# Shaping an antibody Fv against an ABM domain

The target, from an ABM domain-containing protein of the Terrabacteria group: MFVRLVRFGFGTGKHAAAQALAAELVPAIGEQKGCNHVSFFGNEDDGEYGLVVHWETKADADAAAAVIQPRLQAGLAGNVQAFPHIHLFEVIESRP

The starting Fv: VH: EVQLQQSGPELVKPGASVKISCKASGYTDSNFYTNWMKQSPEKSLEWIGEIFNSKGRTTDNQKFKAKATLTVDKSSSTAYMQLKSLTSEDSAVYYCARGVNEYWGQGTSVTVSS VL: DIVLTQSPASLAVSLGQRATISCRASESDGGSGYLWQQWYQQKPGQPPKVLIYAVDKLASGVPARFSGSGSGTDFSLNIHPVEEDDIAMYFCQQHYGDPLTFGGGTKLEIK

Structure prediction before any mutation:
């Protein structure tokens, strides 16, 4: 099992833009093969936001990246105050 | 619009330290990232790291981790980069930039000479 | 580190023609590592200026004769028609893998 962590800084005053992006991305990510869970999160006070996605396999995570990234890029363009950080991790331990 | 004003040129001896400032004006809020870049005489660009000005959290290029220290003073909207133990290899123009690098400072020339 | 290789290193183009600069990354992460790819123009004595952000988005105030494209490990900057004001160095940049890296640059000249 794998986790893709995306972090990005929209900055303060852009919470509505973050909510709109979440409303578009969360369903689209949830439809991808091997997606076990997706959360879009943020802190309105410091303008830091992110996305965590649980994948069954690395192959599922890699395949989904090609589908999701154009939408992520379109939503981030013109809104971010920093370069996005994207990392894929293998799950070492988890529980429900 | 947003402007980034860097501190002036530095002419220093080997082994010295310098602290370059990058003051933002024209507005954005206090929650922003500052990137720092080195451009050597052969025109290559290298990323030194970024700092989140609100929290002082950094992401550093490991190549520069022993050389450069990034800090902020968010009350004055000023980011700083300190370069230590300078050698001739550190002679370059140093830039700050904000956002996804759409706003750049004018550059700070550092010359290390014996 | 992701190495960005630009080609050509130097390019001479007639006024009004098309210039194409390519940027190739040493690694791909299913395309994700390169979605935040940018192009910069730098004239002597000036800081770099962003032309294209997020692969293909034109930066504010940049003429529409500049365009970006690409995916995976292969990205391109196109300038059409080329004008005298376009004489400069051009750099590509990627940011999904730390560290953020730049290409070595391409010098554009008018022949």
């Amino acid at each position: 099992m794998f986790v893709r962590l995306v972090r990005f800084g929209f900055g303060t005053g852009k919470h509505a833009a973050a909510q709109a992006l979440a409303a578009e991305l969360v369903p689209a990510i949830g439809e991808q093969k091997g997606c076990n869970h997706v959360s879009f999160f943020g802190n309105e006070d410091d303008g830091e936001y992110g996305l965590v996605v649980h994948w069954e396999t690395k192959a599922d995570a890699d395949a989904a990246a090609a589908v999701i990234q154009p939408r992520l890029q379109a939503g981030l363009a013109g809104n971010v105050q920093a370069f996005p950080h994207i990392h894929l991790f293998e799950v070492i331990e988890s529980r429900p | 619009e947003v402007q980034l004003q860097q501190s002036g040129p530095e002419l220093v001896k080997p082994g010295a330290s310098v602290k370059i400032s990058c003051k933002a004006s024209g507005y954005t809020d206090s929650n922003f990232y500052t990137n720092w870049m080195k451009q050597s005489p052969e025109k290559s660009l290298e990323w030194i790291g970024e700092i989140f000005n609100s929290k002082g959290r950094t992401t550093d290029n490991q190549k520069f981790k022993a050389k450069a220290t990034l800090t902020v003073d968010k009350s004055s909207s000023t980011a700083y980069m300190q370069l230590k133990s300078l050698t001739s290899e550190d002679s370059a123009v140093y830039y700050c930039a904000r956002g996804v690098n759409e706003y750049w400072g004018q550059g700070t020339s550092v010359t290390v000479s014996s | 580190d992701i190495v960005l290789t630009q080609s050509p290193a130097s390019l001479a183009v007639s006024l009004g023609q098309r210039a194409t600069i390519s940027c190739r990354a040493s690694e791909s992460d299913g395309g994700s590592g390169y979605l935040w790819q940018q192009w910069y123009q730098q004239k002597p004595g000036q800081p770099p200026k962003v032309l294209i952000y997020a692969v293909d988005k034109l930066a504010s105030g940049v003429p529409a004769r500049f365009s970006g494209s690409g995916s995976g490990t292969d990205f391109s900057l196109n300038i059409h028609p080329v004008e005298e004001d376009d004489i400069a160095m051009y750099f590509c940049q990627q940011h999904y893998g730390d560290p953020l890296t730049f290409g070595g640059g391409t010098k554009l000249e008018i022949k």

The site has an acidic patch (Asp45, Asp46, Glu48), a loop and strand from Val80 to His87 that include Phe83, and a helix carrying Gln69, Gln73 and Ala77. Antibody residues are always marked heavy or light, and unmarked residues are the target's. Numbering is sequential along each chain, not by an antibody scheme.

All structures and outcomes here come from computation, with nothing measured. Each trial applies several mutations to the baseline, the best design so far, so explanations for individual residues are inferences.

## The acidic patch and the helix

Trial 1 puts arginine in place of heavy Asn31, threonine in place of heavy Asn101 and serine in place of light Tyr96. The first originally touches Thr12, Asp45 and Asp46, the second Phe83, and the third Ile86. The modelled interface deteriorates. Threonine still meets Phe83, but arginine loses Asp46 and serine scarcely reaches Ile86, so reduced packing is a plausible cause.

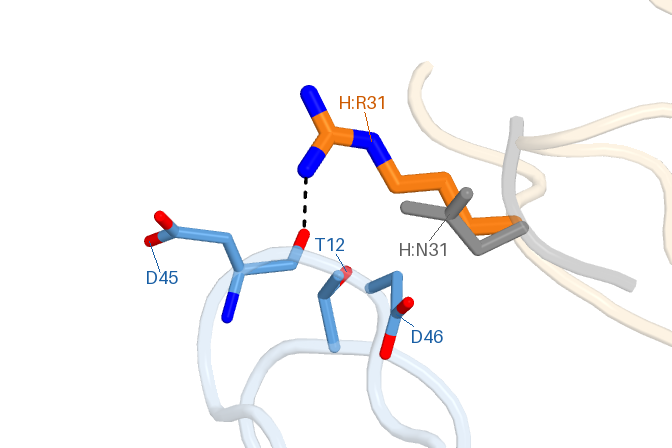
Arginine in place of heavy Asn31 near Thr12, Asp45 and Asp46, with the old side chain gray, the new one orange and target residues blue. Each close-up shows one of several predicted models, with close polar atoms joined by dashes; the discussion ignores those that don't recur across predictions.

Trial 2 returns to the start and tries tyrosine in place of heavy Phe32, lysine in place of heavy Ser54 and proline in place of light Gly33, none of which has a lasting contact. The modelled interface improves, making this the baseline. Tyrosine rests against Gln81, while lysine forms a salt bridge with Asp46 and a hydrogen bond to the Asp45 backbone. Positive charge probably suits this patch, and proline, though only grazing the target, may stiffen its loop.

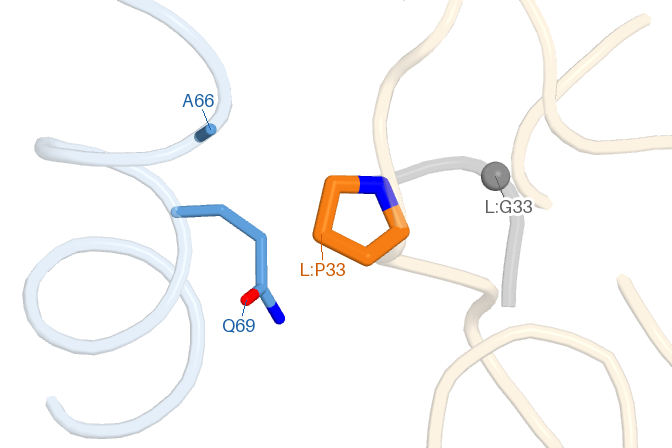
Proline in place of light Gly33 near Ala66 and Gln69, with the old binder overlaid on the new pose.

Trial 3 uses arginine in place of heavy Lys55, which pairs with Asp46; tyrosine in place of heavy Val100, which touches Ala82 and Phe83; and valine in place of light Tyr34, which lies against Gln69. Again the modelled interface improves, and all three carry forward. Arginine keeps the salt bridge, tyrosine meets Phe83, and valine's backbone hydrogen-bonds to Gln69. Such similar contacts leave the gain without a clear explanation.

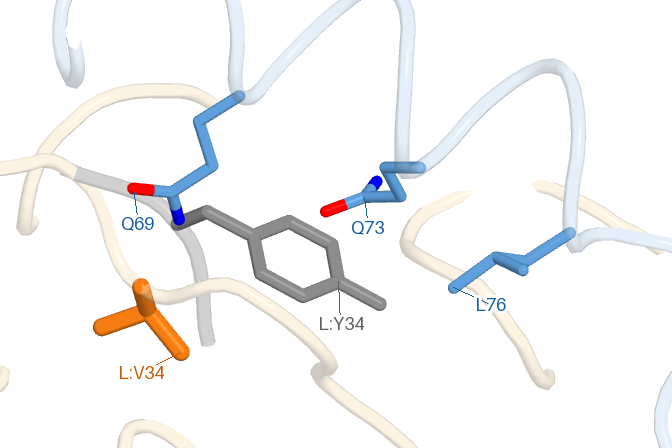
Valine in place of light Tyr34, with Gln69, Gln73 and Leu76.

## Around Glu48 and Phe83

Heavy Tyr33 hydrogen-bonds to Glu48 and touches Gly9 and Ala82, while light Val55 grazes Gln73. Trial 4 puts glycine in place of the tyrosine and glutamate in place of the valine. The modelled interface deteriorates sharply. Glycine gains a backbone hydrogen bond with Gln81, but the Glu48 bond and heavy Lys54's salt bridge disappear. Glutamate remains peripheral, so the missing ring is the likelier cause.

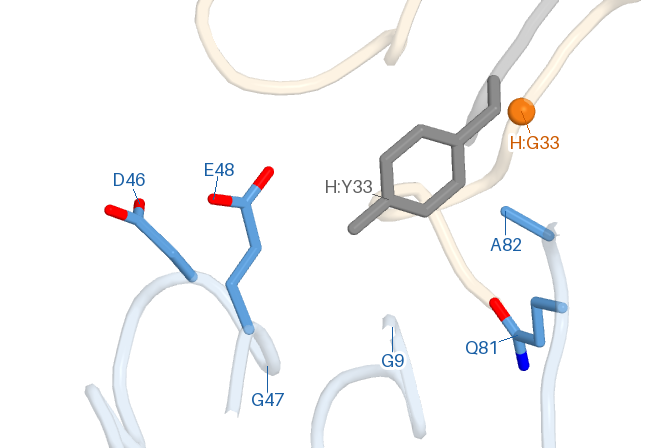
Glycine in place of heavy Tyr33, with Gly9, Glu48, Gln81 and Ala82.

Trial 5 tests proline in place of heavy Lys54, the partner of Asp45 and Asp46, and leucine in place of heavy Gly99, which skims Gln81 through Phe83. The result is a large deterioration of the modelled interface. Proline touches Asp46 but supplies neither charge nor a hydrogen bond donor. Leucine reaches Gln81 and may crowd its neighbours, since heavy Asn35 loses Phe83.

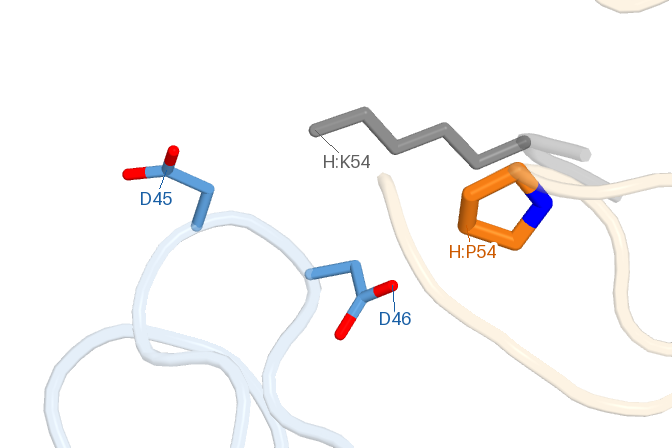
Proline in place of heavy Lys54, beside Asp45 and Asp46.

Trial 6 combines lysine in place of heavy Arg57, methionine in place of light Trp36 and tyrosine in place of light Gln93. The arginine pairs with Glu48 despite nearby Arg7, the tryptophan spans Leu76, Ala77, Val80, Phe83 and Pro84, and the glutamine touches Phe83. The modelled interface deteriorates severely. No reliable pose emerges, so there are no new contacts to interpret. Losing a broad ring while adding bulk nearby could spoil the pocket for Phe83.

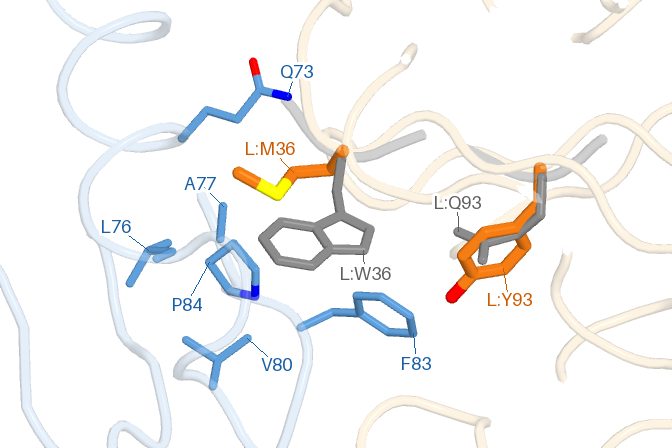
Methionine in place of light Trp36 and tyrosine in place of light Gln93, with Leu76, Val80, Phe83 and Pro84.

## The first loop of each chain

Trial 7 introduces asparagine in place of light Gly31, which has no stable contact, and isoleucine in place of light Leu35, which touches Gln69, Leu72, Pro84 and Ile86. The modelled interface improves over the trial 3 baseline, and both mutations stay. Asparagine meets Asp62 and hydrogen-bonds through its backbone to Arg4. Isoleucine keeps Gln69 and makes its own backbone bond to Gln73. The loop seems to settle differently, as light Pro33 now contacts Arg4 and Leu72.

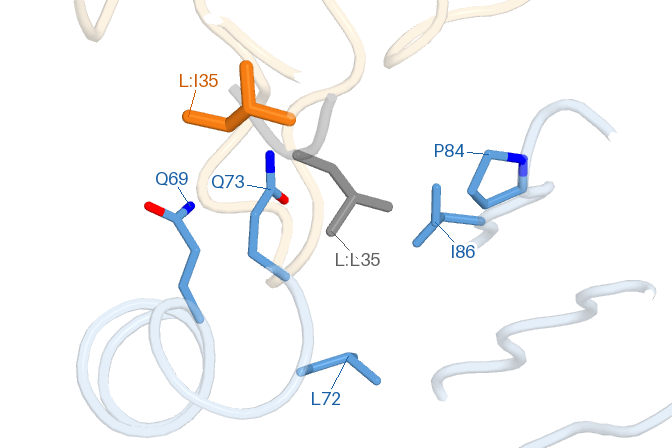
Isoleucine in place of light Leu35, among Gln69, Leu72, Gln73, Pro84 and Ile86.

In trial 8, glutamate goes in place of heavy Asp29, which hydrogen-bonds to Thr12; serine in place of heavy Gly99, at the edge of the Phe83 loop; and threonine in place of light Ser32, whose backbone bonds to Gln69. The modelled interface deteriorates markedly. Those hydrogen bonds vanish, threonine has no lasting contact, and the other two only brush the target. These loops may have little room for even one extra carbon.

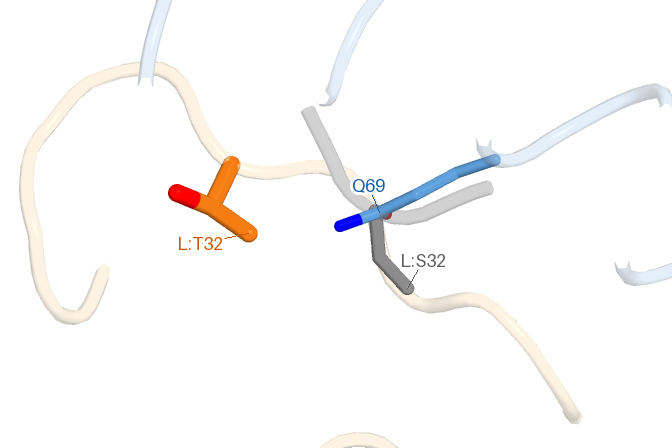
Threonine in place of light Ser32 near Gln69, with the old binder overlaid on the new pose.

Trial 9 puts alanine in place of heavy Asn31, which bonds to the Asp45 and Asp46 backbone, and phenylalanine in place of light His95, which touches Phe83 and His85 and bonds to the Pro84 backbone. Here the modelled interface improves, giving a new baseline. Those hydrogen bonds go, yet alanine still touches Asp46 and phenylalanine retains both rings. Burying polar groups costs them their bonds to water, so nonpolar packing may be the better trade.

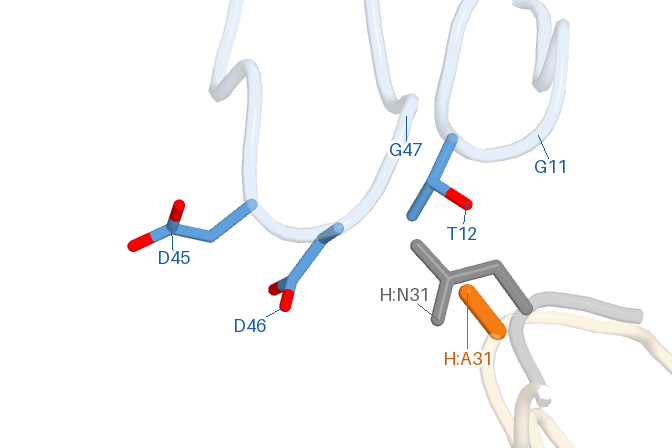
Alanine in place of heavy Asn31, near Thr12, Asp45 and Asp46.

## The Phe83 loop and its flanks

Trial 10 has leucine in place of heavy Tyr100, tyrosine in place of heavy Asn101 and threonine in place of light Ile35. Beforehand, the first covers Val80, Gln81 and Phe83, the second Phe83, and the third Gln69 and Gln73. The modelled interface deteriorates greatly. The new tyrosine and threonine keep the same partners, but leucine lies against Val80 and Ala82, and heavy Asn35 loses Phe83. A poorer enclosure of Phe83 may be responsible.

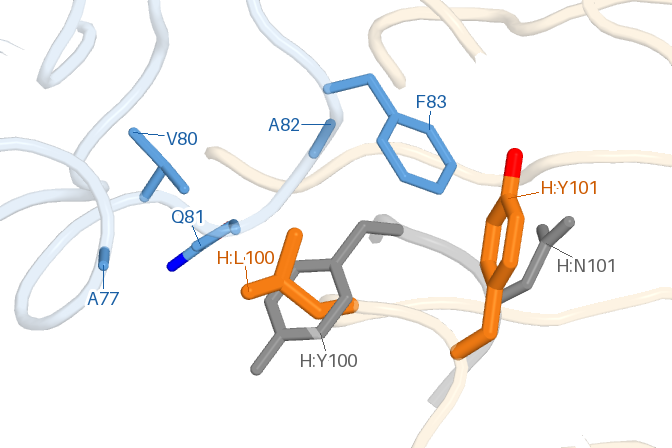
Leucine in place of heavy Tyr100 and tyrosine in place of heavy Asn101, with Ala77 and Val80 through Phe83.

Trial 11 tries serine in place of heavy Arg55, which pairs with Asp46, and aspartate in place of light Tyr53, a framework residue that lies against Ala77 and bonds to its backbone. A steep deterioration of the modelled interface follows. Neither replacement holds a contact, probably because both are too short.

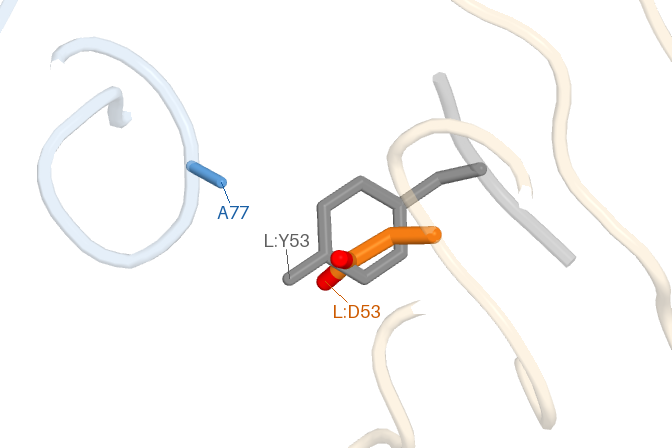
Aspartate in place of light Tyr53, beside Ala77.

Trial 12 places glutamate in place of heavy Tyr33, the partner of Glu48 and Ala82, along with tryptophan in place of light Gln38 and alanine in place of light Val55, which graze Phe83 and Gln73 respectively. The modelled interface deteriorates badly, and the pose shifts. Glutamate keeps only Ala82, and neither light replacement engages the target. Repulsion from Glu48 and the tryptophan's bulk could both contribute.

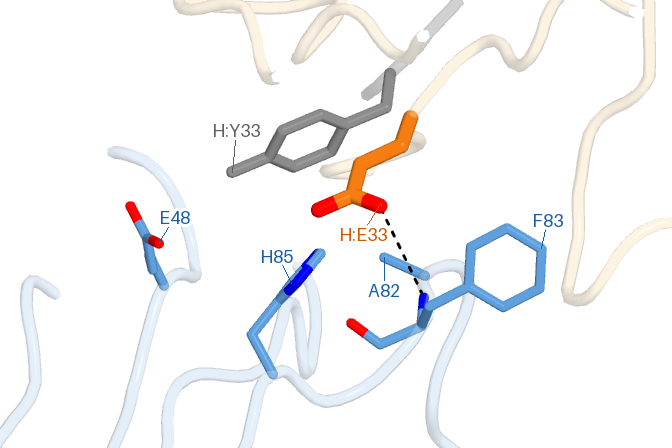
Glutamate in place of heavy Tyr33, with Glu48, Ala82, Phe83 and His85.

## From the helix to His85

Trial 13 pairs threonine in place of light Ser32, now skimming Arg4, Ala65, Gln69 and Ile86, with leucine in place of light Ile35, which contacts Gln69 and Gln73. The modelled interface deteriorates. Threonine finds no steady partner, while leucine packs more widely but loses the backbone bond to Gln73. Loop geometry may matter more here than added packing.

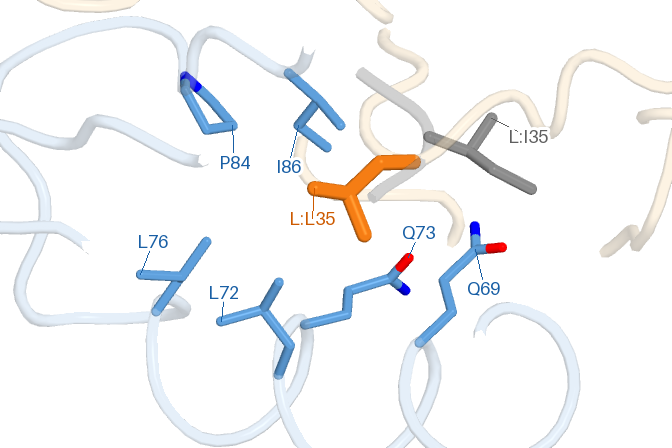
Leucine in place of light Ile35, among Gln69, Gln73, Pro84 and Ile86.

Trial 14 also uses leucine in place of light Ile35 at the helix, adding aspartate in place of heavy Lys54, which bonds to Asp45 and Asp46, and phenylalanine in place of light Asn31, which touches Asp62. This time the modelled interface deteriorates sharply. In a shifted pose, phenylalanine reaches Arg4, Gln69, Leu72 and Ile86, but leucine again lacks the Gln73 bond and aspartate only brushes Thr12 and Asp46. The acidic patch probably repels the reversed charge.

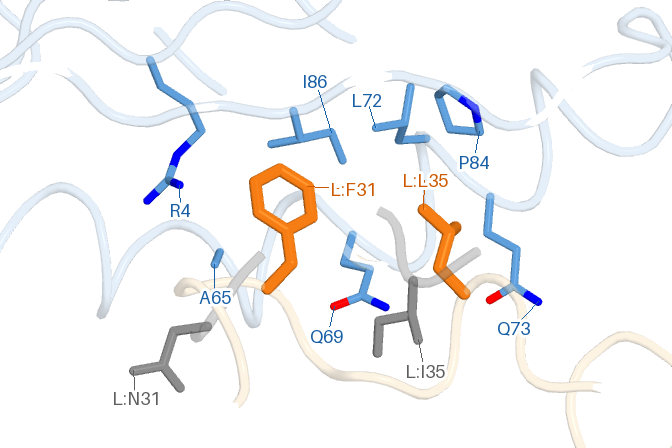
Phenylalanine in place of light Asn31 and leucine in place of light Ile35, with Arg4, Gln69, Leu72, Gln73 and Ile86.

Trial 15 tests isoleucine in place of heavy Glu50, which hydrogen-bonds to His85, and phenylalanine in place of heavy Tyr100, which covers Val80, Gln81 and Phe83. The deterioration of the modelled interface is large. Phenylalanine keeps those partners and both replacements touch Ala82, but His85 loses its hydrogen bond and its contact with heavy Thr59. That points toward the missing glutamate, though the tyrosine hydroxyl may also matter.

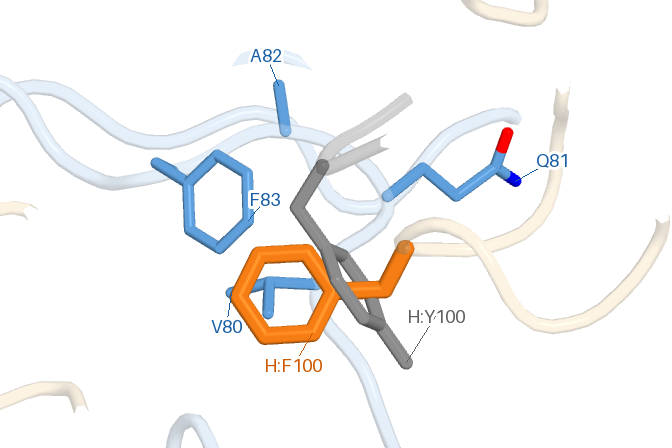
Phenylalanine in place of heavy Tyr100, beside Val80 through Phe83.

Trial 16 puts lysine in place of heavy Tyr33, which meets Glu48 and Ala82; arginine in place of light Pro33, which meets Arg4, Ala65 and Leu72; and valine in place of light Phe95, which meets Phe83 and His85. The modelled interface deteriorates. Lysine keeps Ala82 without pairing with Glu48, arginine just grazes Gln69, and valine retains only Phe83. The new charges apparently do not make up for the lost fit.

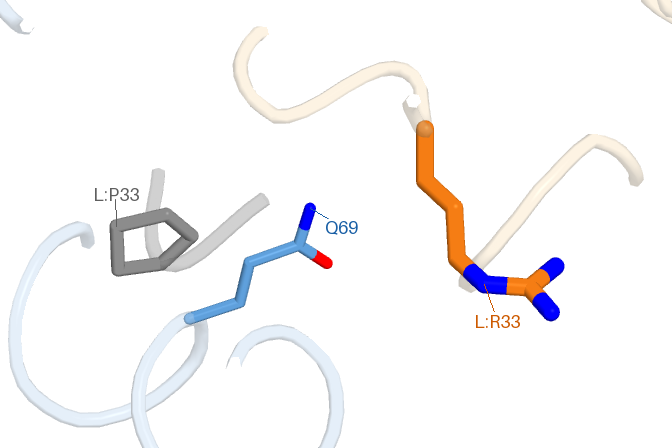
Arginine in place of light Pro33 near Gln69, with the old binder overlaid on the new pose.

## The whole interface

The best design is the trial 9 baseline, which carries the mutations of trials 2, 3, 7 and 9. Its modelled interface is confidently predicted and greatly improved over the start.

The final Fv: VH: EVQLQQSGPELVKPGASVKISCKASGYTDSAYYTNWMKQSPEKSLEWIGEIFNKRGRTTDNQKFKAKATLTVDKSSSTAYMQLKSLTSEDSAVYYCARGYNEYWGQGTSVTVSS VL: DIVLTQSPASLAVSLGQRATISCRASESDGNSPVIWQQWYQQKPGQPPKVLIYAVDKLASGVPARFSGSGSGTDFSLNIHPVEEDDIAMYFCQQFYGDPLTFGGGTKLEIK

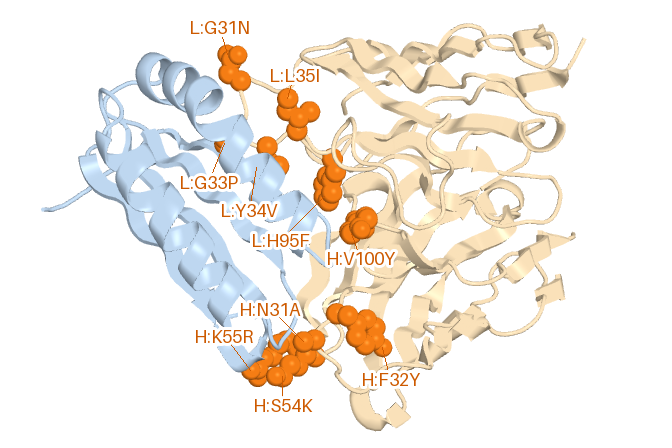
The final complex, with the target pale blue, the binder pale orange and side chains that differ from the start as orange spheres.

At the acidic patch, the predictions favor long, positive side chains: heavy Lys54 and heavy Arg55 for Asp46, and heavy Arg57 for Glu48. They also favor heavy Tyr33, which offers Glu48 both a ring and a hydroxyl, and a small residue at heavy position 31. Heavy Asp29 and heavy Glu50 supply hydrogen bonds to Thr12 and His85.

Around Phe83, they favor an aromatic enclosure of heavy Tyr100, light Trp36 and light Phe95, with heavy Gly99 left small. Along the helix, the preference is for compact light Pro33, light Val34 and light Ile35, a backbone bond to Gln73, and light Tyr53 reaching Ala77.

Although no mutation is tested alone, the predictions argue against acids facing Asp46 or Glu48, against removing the rings that contact the target, and against added bulk at heavy position 99 or light position 32.